# Editing a minibinder against a bacterial biotin ligase

The target was biotin--[biotin carboxyl-carrier protein] ligase from Burkholderiales, an enzyme that attaches biotin to its carrier protein.

Target sequence: MDQGLADLNRAAEQLWLAAQPDWPTLSVEVLPEVGSTNAHALAMGRDGARDPVVVTAWRQTAGRGRAGRQWDAQPGQTLTVSLALPLRLAEVPGGGSALSLAVGLWTAQALDKLRSGAGAHALQLKWPNDLWVDDRKLAGILIEAIQGPALAPEQRWVVIGLGLNLAGTPAALQRERTDAATGLGLALTPGQAMVAVVPALLQGLQQFEHTGFSPLRQAYAARDALLGRHVALWKHMQAPLGGATASDAEGLARGVDDHGALLVDDGRGTLIPWSIGEVSVRPRPHPL

Starting minibinder, 64 residues: MTREEMIEEAREIIEELEEMISEQKKILRDTDDPDDFRYKLGQGILKELIKARFAVDDLLDELE

Predicted starting complex, target first:
């Protein structure tokens, strides 16, 4: 067995043991290779899964991002993990669409705890589904949901995908470069990152169904990478990768509201709220 | 018993536990009903095998 895969299996066992008191039906699956951990977890729901599952893969060959984009993953350099479980999204106060913001916040907090004695850079959140360090993407979050044939009508099978850029194993650090390791001040293997992050997600989810995003808003704002910056928005969910395609809207980002909508001041005296799923957004250098 | 002999014995125990863990995981994969008593018993056995292996891991870390 590849040593990296063996280390990931041991981390999955550690995670499973740690979760047992609060999550006695949780399973943790390690796949040597898969197209997408999110797609795998969605298929489990379509096939009648109703208990929480963590799916991680050593190699992901067709990783997915928002709006049809690909998530590029390299073995040992990334953690690719999906957490899937039943949630009552329609009953979440303020709506369930802000779940990606909450996941981002819990992930950032968990990673910062791993570093907390060092006082390094606080990890930033880029609305609606990215973690950043120094304006570089550290992680992406993808939330997908289906009705699931084994679930109650008010439940959804929710799949929370996390792709996190890492430095790999300690023995591999010299051969690999990752901004995640540099930005965190620590070298992390995929297994170490999973054991640090996934319990925080499980703990946060126990509350999120009942409280929604509103209690998290202030903590989110403290990490908001867009706040106070000029941004451009595209309604078709396709931000240009390298071109200057005309944006559909621009303005100063003024944070997020209690529902997780991005507030944009377009200079006309009114804040415009943009819902998650309506737009892609990027900072745009302010002229002068 | 020498420190080197203790290290070697701990590694042998880890290998045996990993084999038992692998076998127990295979048994659980072949069981279709999670409410089956045998499934619940098998999960309990797997839990204790993994805990035992991590305890030996901790001992090995102290010896090395």
């Amino acid at each position: 067995m590849d040593q990296g895969l063996a280390d990931l299996n041991r981390a999955a066992e550690q995670l499973w043991l740690a979760a047992q008191p609060d999550w006695p039906t949780l399973s943790v699956e390690v796949l040597p290779e898969v197209g997408s951990t999110n797609a795998h977890a969605l298929a489990m729901g379509r096939d009648g899964a109703r208990d929480p599952v963590v799916v991680t893969a050593w190699r992901q060959t067709a990783g997915r991002g928002r709006a049809g984009r690909q998530w590029d993953a390299q073995p040992g350099q990334t953690l690719t993990v999906s957490l899937a479980l039943p949630l009552r999204l329609a009953e979440v106060p303020g709506g369930g669409s802000a779940l990606s913001l909450a996941v981002g916040l819990w992930t950032a907090q968990a990673l910062d705890k791993l570093r907390s004695g060092a006082g390094a850079h606080a990890l930033q959140l880029k609305w609606p589904n990215d973690l950043w360090v120094d304006d570089r993407k550290l992680a992406g979050i993808l939330i997908e949901a289906i009705q699931g044939p084994a679930l109650a009508p008010e439940q959804r099978w929710v799949v929370i995908g996390l792709g996190l850029n890492l430095a790999g194993t300690p023995a591999a650090l010299q051969r690999e470069r990752t901004d995640a390791a540099t930005g965190l001040g620590l070298a992390l293997t995929p297994g170490q990152a999973m054991v640090a992050v996934v319990p925080a997600l499980l703990q946060g989810l126990q509350q999120f169904e009942h409280t929604g995003f509103s209690p998290l808003r202030q903590a989110y704002a403290a990490r908001d990478a867009l706040l106070g910056r000029h941004v451009a928005l595209w309604k078709h969910m396709q931000a240009p990768l390298g071109g200057a395609t005309a944006s559909d809207a621009e303005g100063l980002a003024r944070g997020v509201d209690d529902h997780g909508a991005l507030l944009v001041d377009d200079g006309r005296g009114t804040l415009i709220p943009w819902s998650i799923g309506e737009v892609s957004v990027r900072p745009r250098p302010h002229p002068l | 018993m020498t420190r080197e002999e203790m290290i070697e014995e701990a590694r042998e125990i880890i290998e045996e536990l990993e084999e038992m863990i692998s076998e127990q995981k295979k048994i659980l994969r072949d069981t279709d009903d999670p409410d089956d008593f045998r499934y619940k018993l098998g999960q309990g056995i797997l839990k204790e095998l993994i805990k035992a292996r991590f305890a030996v891991d901790d001992l090995l870390d102290e010896l090395e």

The site lay on a helix near the target's N-terminus, where charged R10 and E13 adjoined hydrophobic W16 and L17. The starting binder covered it mainly with the second of its two helices. All structures and effects on binding described here came from computation, not from laboratory measurement.

## Step 1: K25->F/D32->G/F54->W

With K25->F/D32->G/F54->W in place, the target was predicted to be engaged better than by the starting design. In binder helix 1, F25 traded lysine's salt bridge with target E13 for packing against target W16 and S27. In helix 2, W54 kept phenylalanine's contacts with target E13, Q14 and L17, reached R10 and hydrogen-bonded to E13. Loop residue G32 only grazed target D51.

The binder shifted, bringing its P34 and Y39 to the target's P24–T25 loop. Larger aromatic surfaces plausibly helped, though no edit was isolated. This variant became the current lead.

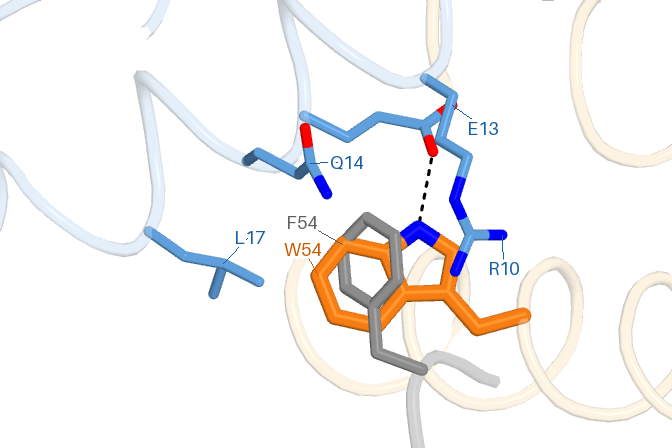
F54->W beside target R10, E13, Q14 and L17, with the old side chain gray, the new one orange and target residues blue. Throughout, dashed lines are the polar contacts of just the one model drawn; the discussion ignores those that don't recur across predictions.

## Step 2: E18->D/F25->K/R53->H

Predicted engagement of the target by the E18->D/F25->K/R53->H variant waned. Binder D18 left target N9 and sat near the like-charged E13. K25 exchanged aromatic packing for a hydrogen bond to the target's V28 backbone, while H53 in helix 2 retained only a hydrogen bond to target E13. Repulsion and lost packing were plausible costs, and the current lead stayed.

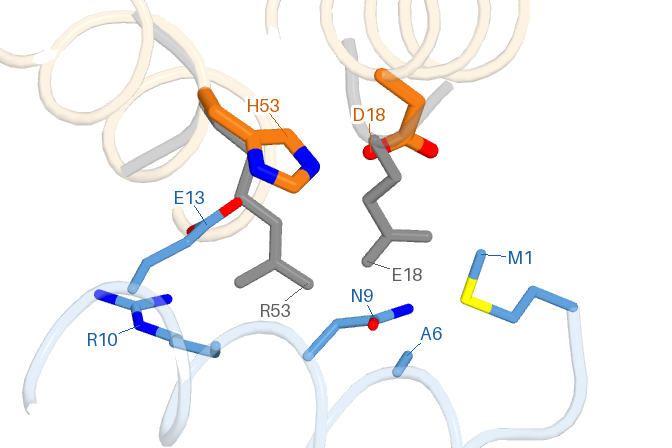
R53->H and E18->D with target M1, A6, N9, R10 and E13.

## Step 3: F25->I

F25->I likely disfavored complex formation, and by a large computed margin. The variant could not be placed reliably on the target. Isoleucine is also hydrophobic, so phenylalanine's flat ring or longer reach probably mattered against target W16 and S27. The edit was dropped.

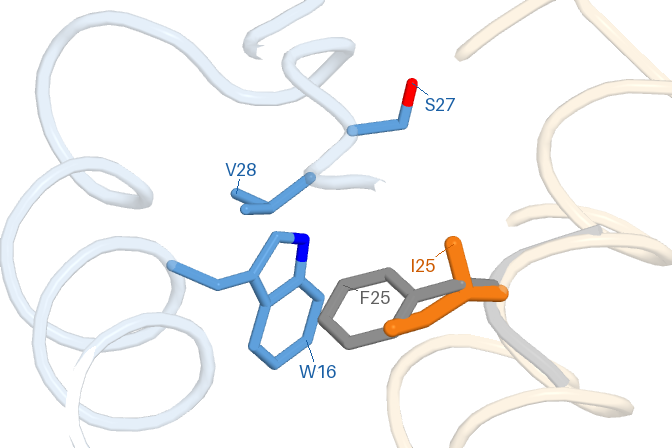
F25->I laid onto the earlier pose, near target W16, S27 and V28.

## Step 4: Y39->F

With Y39->F in place, modelled engagement was better than for the current lead. The tyrosine, early in binder helix 2, had hydrogen-bonded to the target's P24 backbone; phenylalanine instead rested against P24 and T25. Removing the hydroxyl may have let the ring settle onto the proline, a common partner for aromatics. The edit was kept.

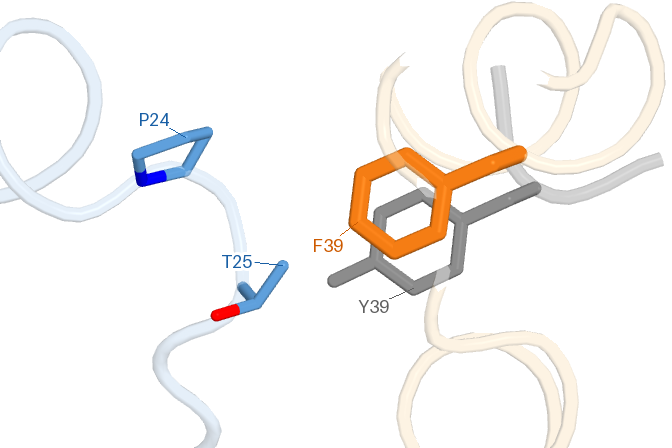
Y39->F beside target P24 and T25.

## Step 5: K47->V/I50->K/R53->V

Computed engagement by the K47->V/I50->K/R53->V variant fell sharply, and no dependable pose emerged. In binder helix 2, K47 had lain against target W16, I50 against target E13, W16 and L17, and R53 against target A6, R10 and E13. Shortening residue 47 or putting charge into the hydrophobic patch could each have hurt. None was retained.

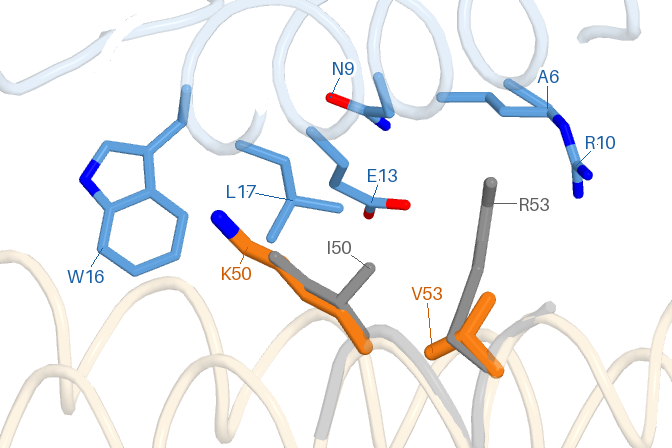
I50->K and R53->V laid onto the earlier pose, with target A6, N9, R10, E13, W16 and L17.

## Step 6: F25->Y/L28->F/F54 position edited as W54->S

F25->Y/L28->F/W54->S was predicted to strongly disfavor complex formation. Binder Y25 preserved the ring's packing and added a hydrogen bond to the target's V28 backbone. Nearby F28 leaned on target W16 and T25, where leucine had only brushed W16. S54, however, lost all of tryptophan's contacts along the target helix, which seemed the likeliest cause. The current lead stood.

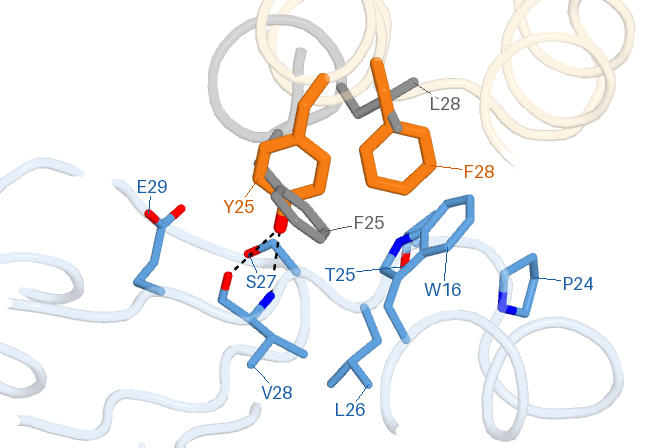
F25->Y and L28->F with target W16 and the stretch from P24 to E29.

## Step 7: F39->Q/R53->L/D57->I

With F39->Q/R53->L/D57->I in place, predicted engagement was far worse than for the current lead, and the binder's position was uncertain. The edits removed the ring facing target P24 and the charges paired with target E13 and R10. Their separate costs could not be untangled, and all were discarded.

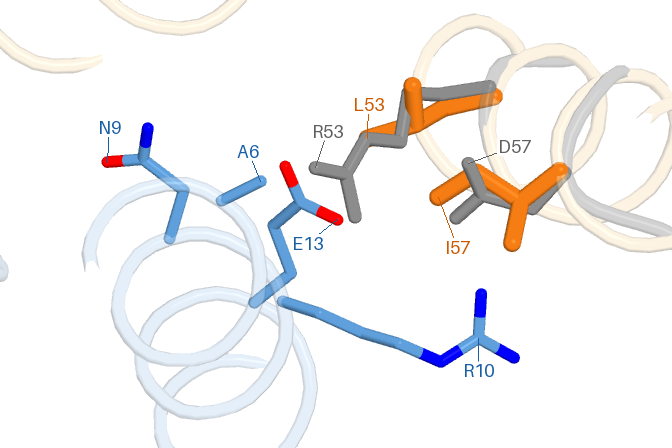
R53->L and D57->I laid onto the earlier pose, near target A6, N9, R10 and E13.

## Step 8: F25->Y/F39->G/I50->K

Modelled engagement by the F25->Y/F39->G/I50->K variant dropped steeply, leaving no trustworthy arrangement of the complex. Glycine offered no side chain to target P24 and T25 and could have loosened the binder helix, while lysine again replaced a central hydrophobic residue. Blame remained unassigned, and the current lead was unchanged.

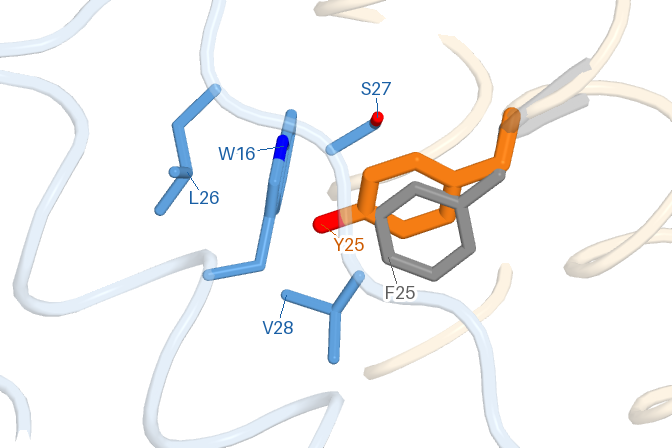
F25->Y laid onto the earlier pose, with target W16, L26, S27 and V28.

## Step 9: R53->K

R53->K likely favored complex formation, according to the prediction. Arginine had paired with target E13 but also approached the positive R10. Lysine kept the salt bridge without that approach, giving up a hydrogen bond to the target's A6 backbone. Binder Q43 gained one to the target's P24 backbone. Reduced repulsion was a reasonable explanation, and K53 was carried forward.

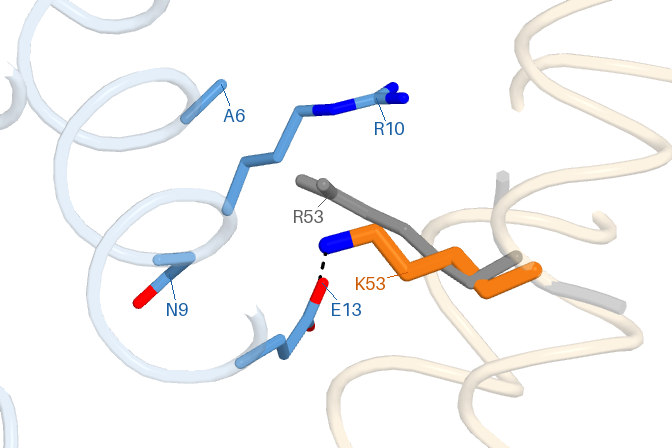
R53->K with target A6, N9, R10 and E13.

## Step 10: E18->Q/K51->F/D57->E

With E18->Q/K51->F/D57->E in place, the target was expected to be engaged better than by the current lead. Binder Q18 nestled against target M1 and N9 and hydrogen-bonded to N9, which glutamate had scarcely reached. In helix 2, F51 met target L17, where lysine had made no lasting contact. E57 kept the salt bridge to target R10, now joined by binder D58. Any of these could have contributed, and all three edits were adopted.

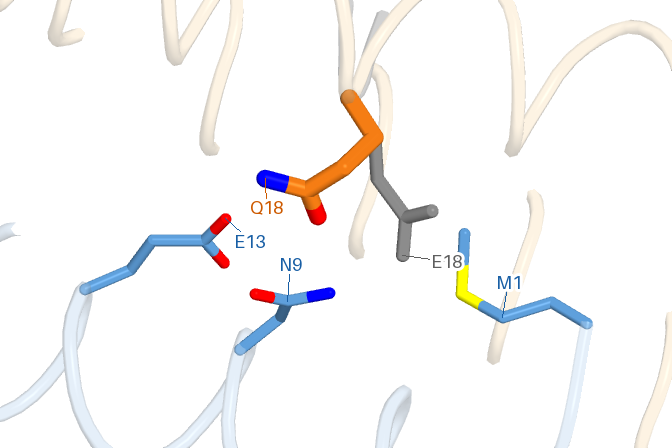
E18->Q beside target M1, N9 and E13.

## Step 11: P34->A

Predicted engagement by the P34->A variant persisted essentially unchanged. The binder's loop proline had rested on target T25, whereas alanine only skimmed it, suggesting that this contact contributed little. The current lead kept P34.

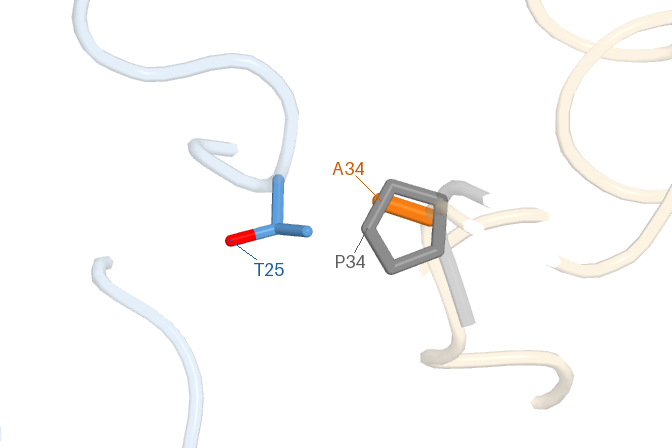
P34->A beside target T25.

## Step 12: F25->I/L46->W/K53->N

F25->I/L46->W/K53->N was computed to heavily disfavor complex formation, with no reliable placement. Binder L46 in helix 2 had contacted target W16, where tryptophan might have been too bulky, and asparagine could not form a salt bridge with target E13. Yet F25->I alone had been very costly, so neither companion could be judged. The variant was set aside.

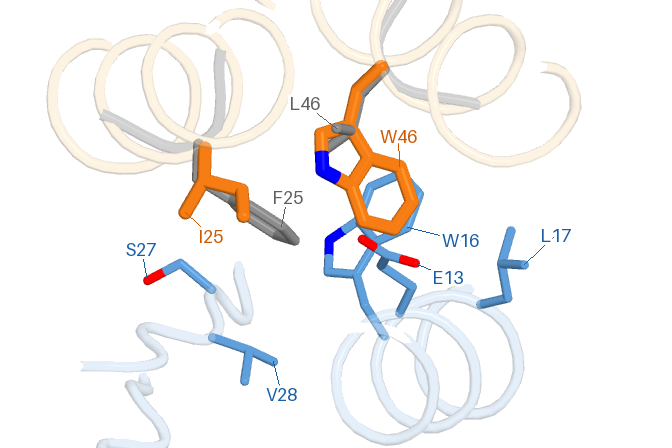
L46->W and F25->I laid onto the earlier pose, with target E13, W16, L17, S27 and V28.

## Step 13: K47->V

With K47->V in place, modelled engagement was far worse than for the current lead, and no convincing pose remained. Lysine had stretched across target W16 and L17, probably using its long hydrocarbon stem as a packing surface. Valine is shorter and suits helices less well. K47 stayed.

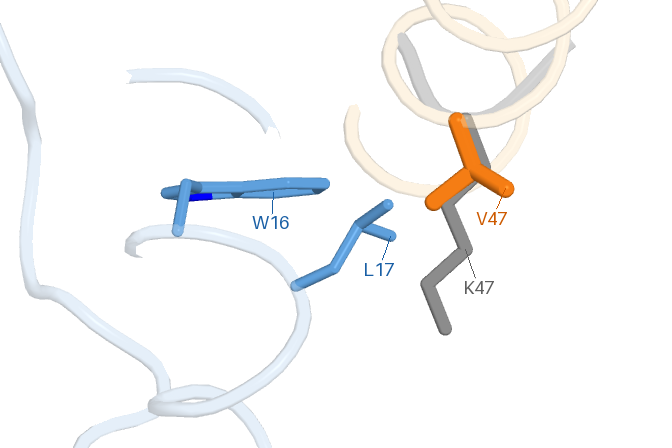
K47->V laid onto the earlier pose, beside target W16 and L17.

## Step 14: E15->K/R29->A/K47->Q

Computed engagement by the E15->K/R29->A/K47->Q variant waned severely. In binder helix 1, E15 had hydrogen-bonded to the target's M1 backbone and R29 had lain against target S27 and M44. The binder moved, and none of the new side chains, including Q47, held a stable contact. Losing several supports together may have displaced it. The edits were rejected.

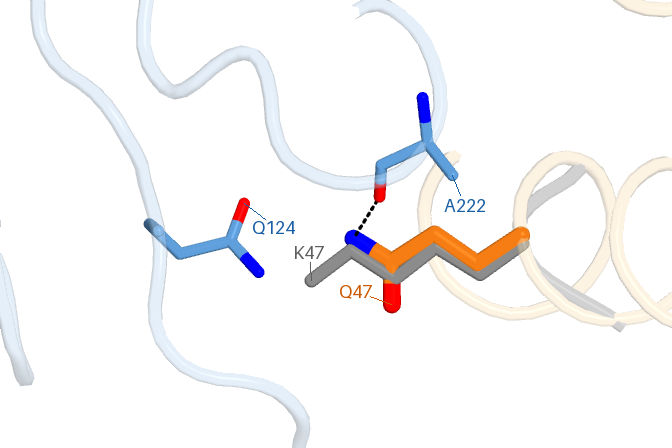
K47->Q with the old binder laid onto the new pose, showing target Q124 and A222.

## Step 15: Q18->S/L28->Y/P34->Y

Q18->S/L28->Y/P34->Y likely disfavored complex formation, as modelled. Binder Y28 met target W16 and hydrogen-bonded to the P24 backbone, while Y34 covered target P24 and T25. However, S18 lost target N9, and binder Q43 lost its own bond to target P24. The added contacts apparently did not repay these losses, so the current lead remained.

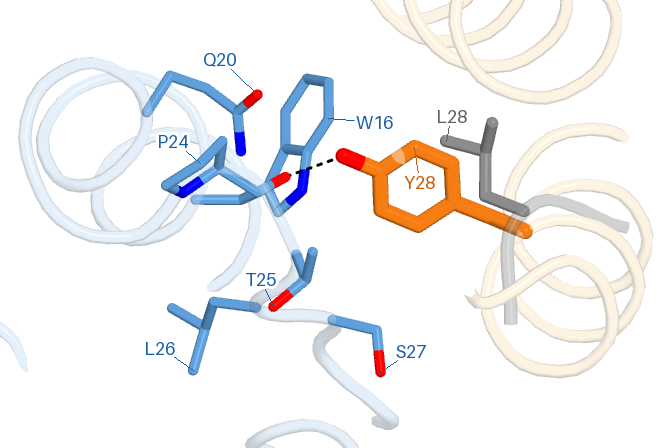
L28->Y with target W16, Q20 and the stretch from P24 to S27.

## Step 16: K53->V

With K53->V in place, the target was predicted to be engaged about as well as by the current lead. Valine lost the salt bridge to target E13, but binder Q18 gained a hydrogen bond there, and binder I50 replaced F51 against target L17. The bridge thus seemed dispensable, consistent with step 9 having mainly relieved repulsion. K53 was retained.

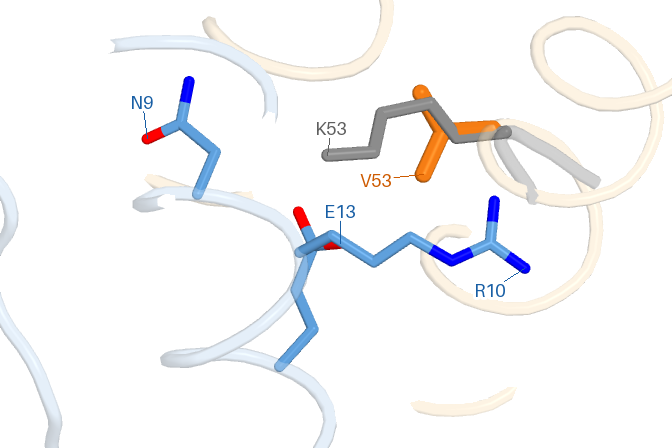
K53->V with target N9, R10 and E13.

## The resulting design

The best design came from step 10 and was predicted to bind far better than the start. It carried E18->Q/K25->F/D32->G/Y39->F/K51->F/R53->K/F54->W/D57->E.

Final sequence: MTREEMIEEAREIIEELQEMISEQFKILRDTGDPDDFRFKLGQGILKELIFAKWAVEDLLDELE

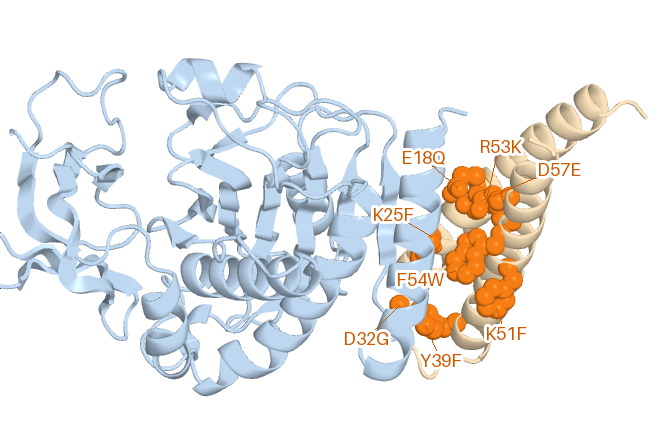
The final complex, with the target pale blue, the binder pale orange and side chains differing from the start as orange spheres.

## What this target wanted from a binder

The predictions favored packing around target W16 and L17. The clearest evidence supported an aromatic ring at binder position 25 and a long lysine at 47, with phenylalanine preferred over tyrosine at 39, facing the target's P24–T25 loop. Binder W54 and hydrophobic L46, I50 and F51 completed the surface, though these were only edited in combination.

At the polar edge, the favored design placed binder Q18 against target N9 and acidic residues 57 and 58 against target R10. Binder position 53 accepted lysine or valine, and 34 tolerated alanine.

The predictions argued against β-branched replacements at binder positions 25 and 47, and against arginine at 53 near target R10. Less certainly, they discouraged lysine at 50 and a small side chain at 54.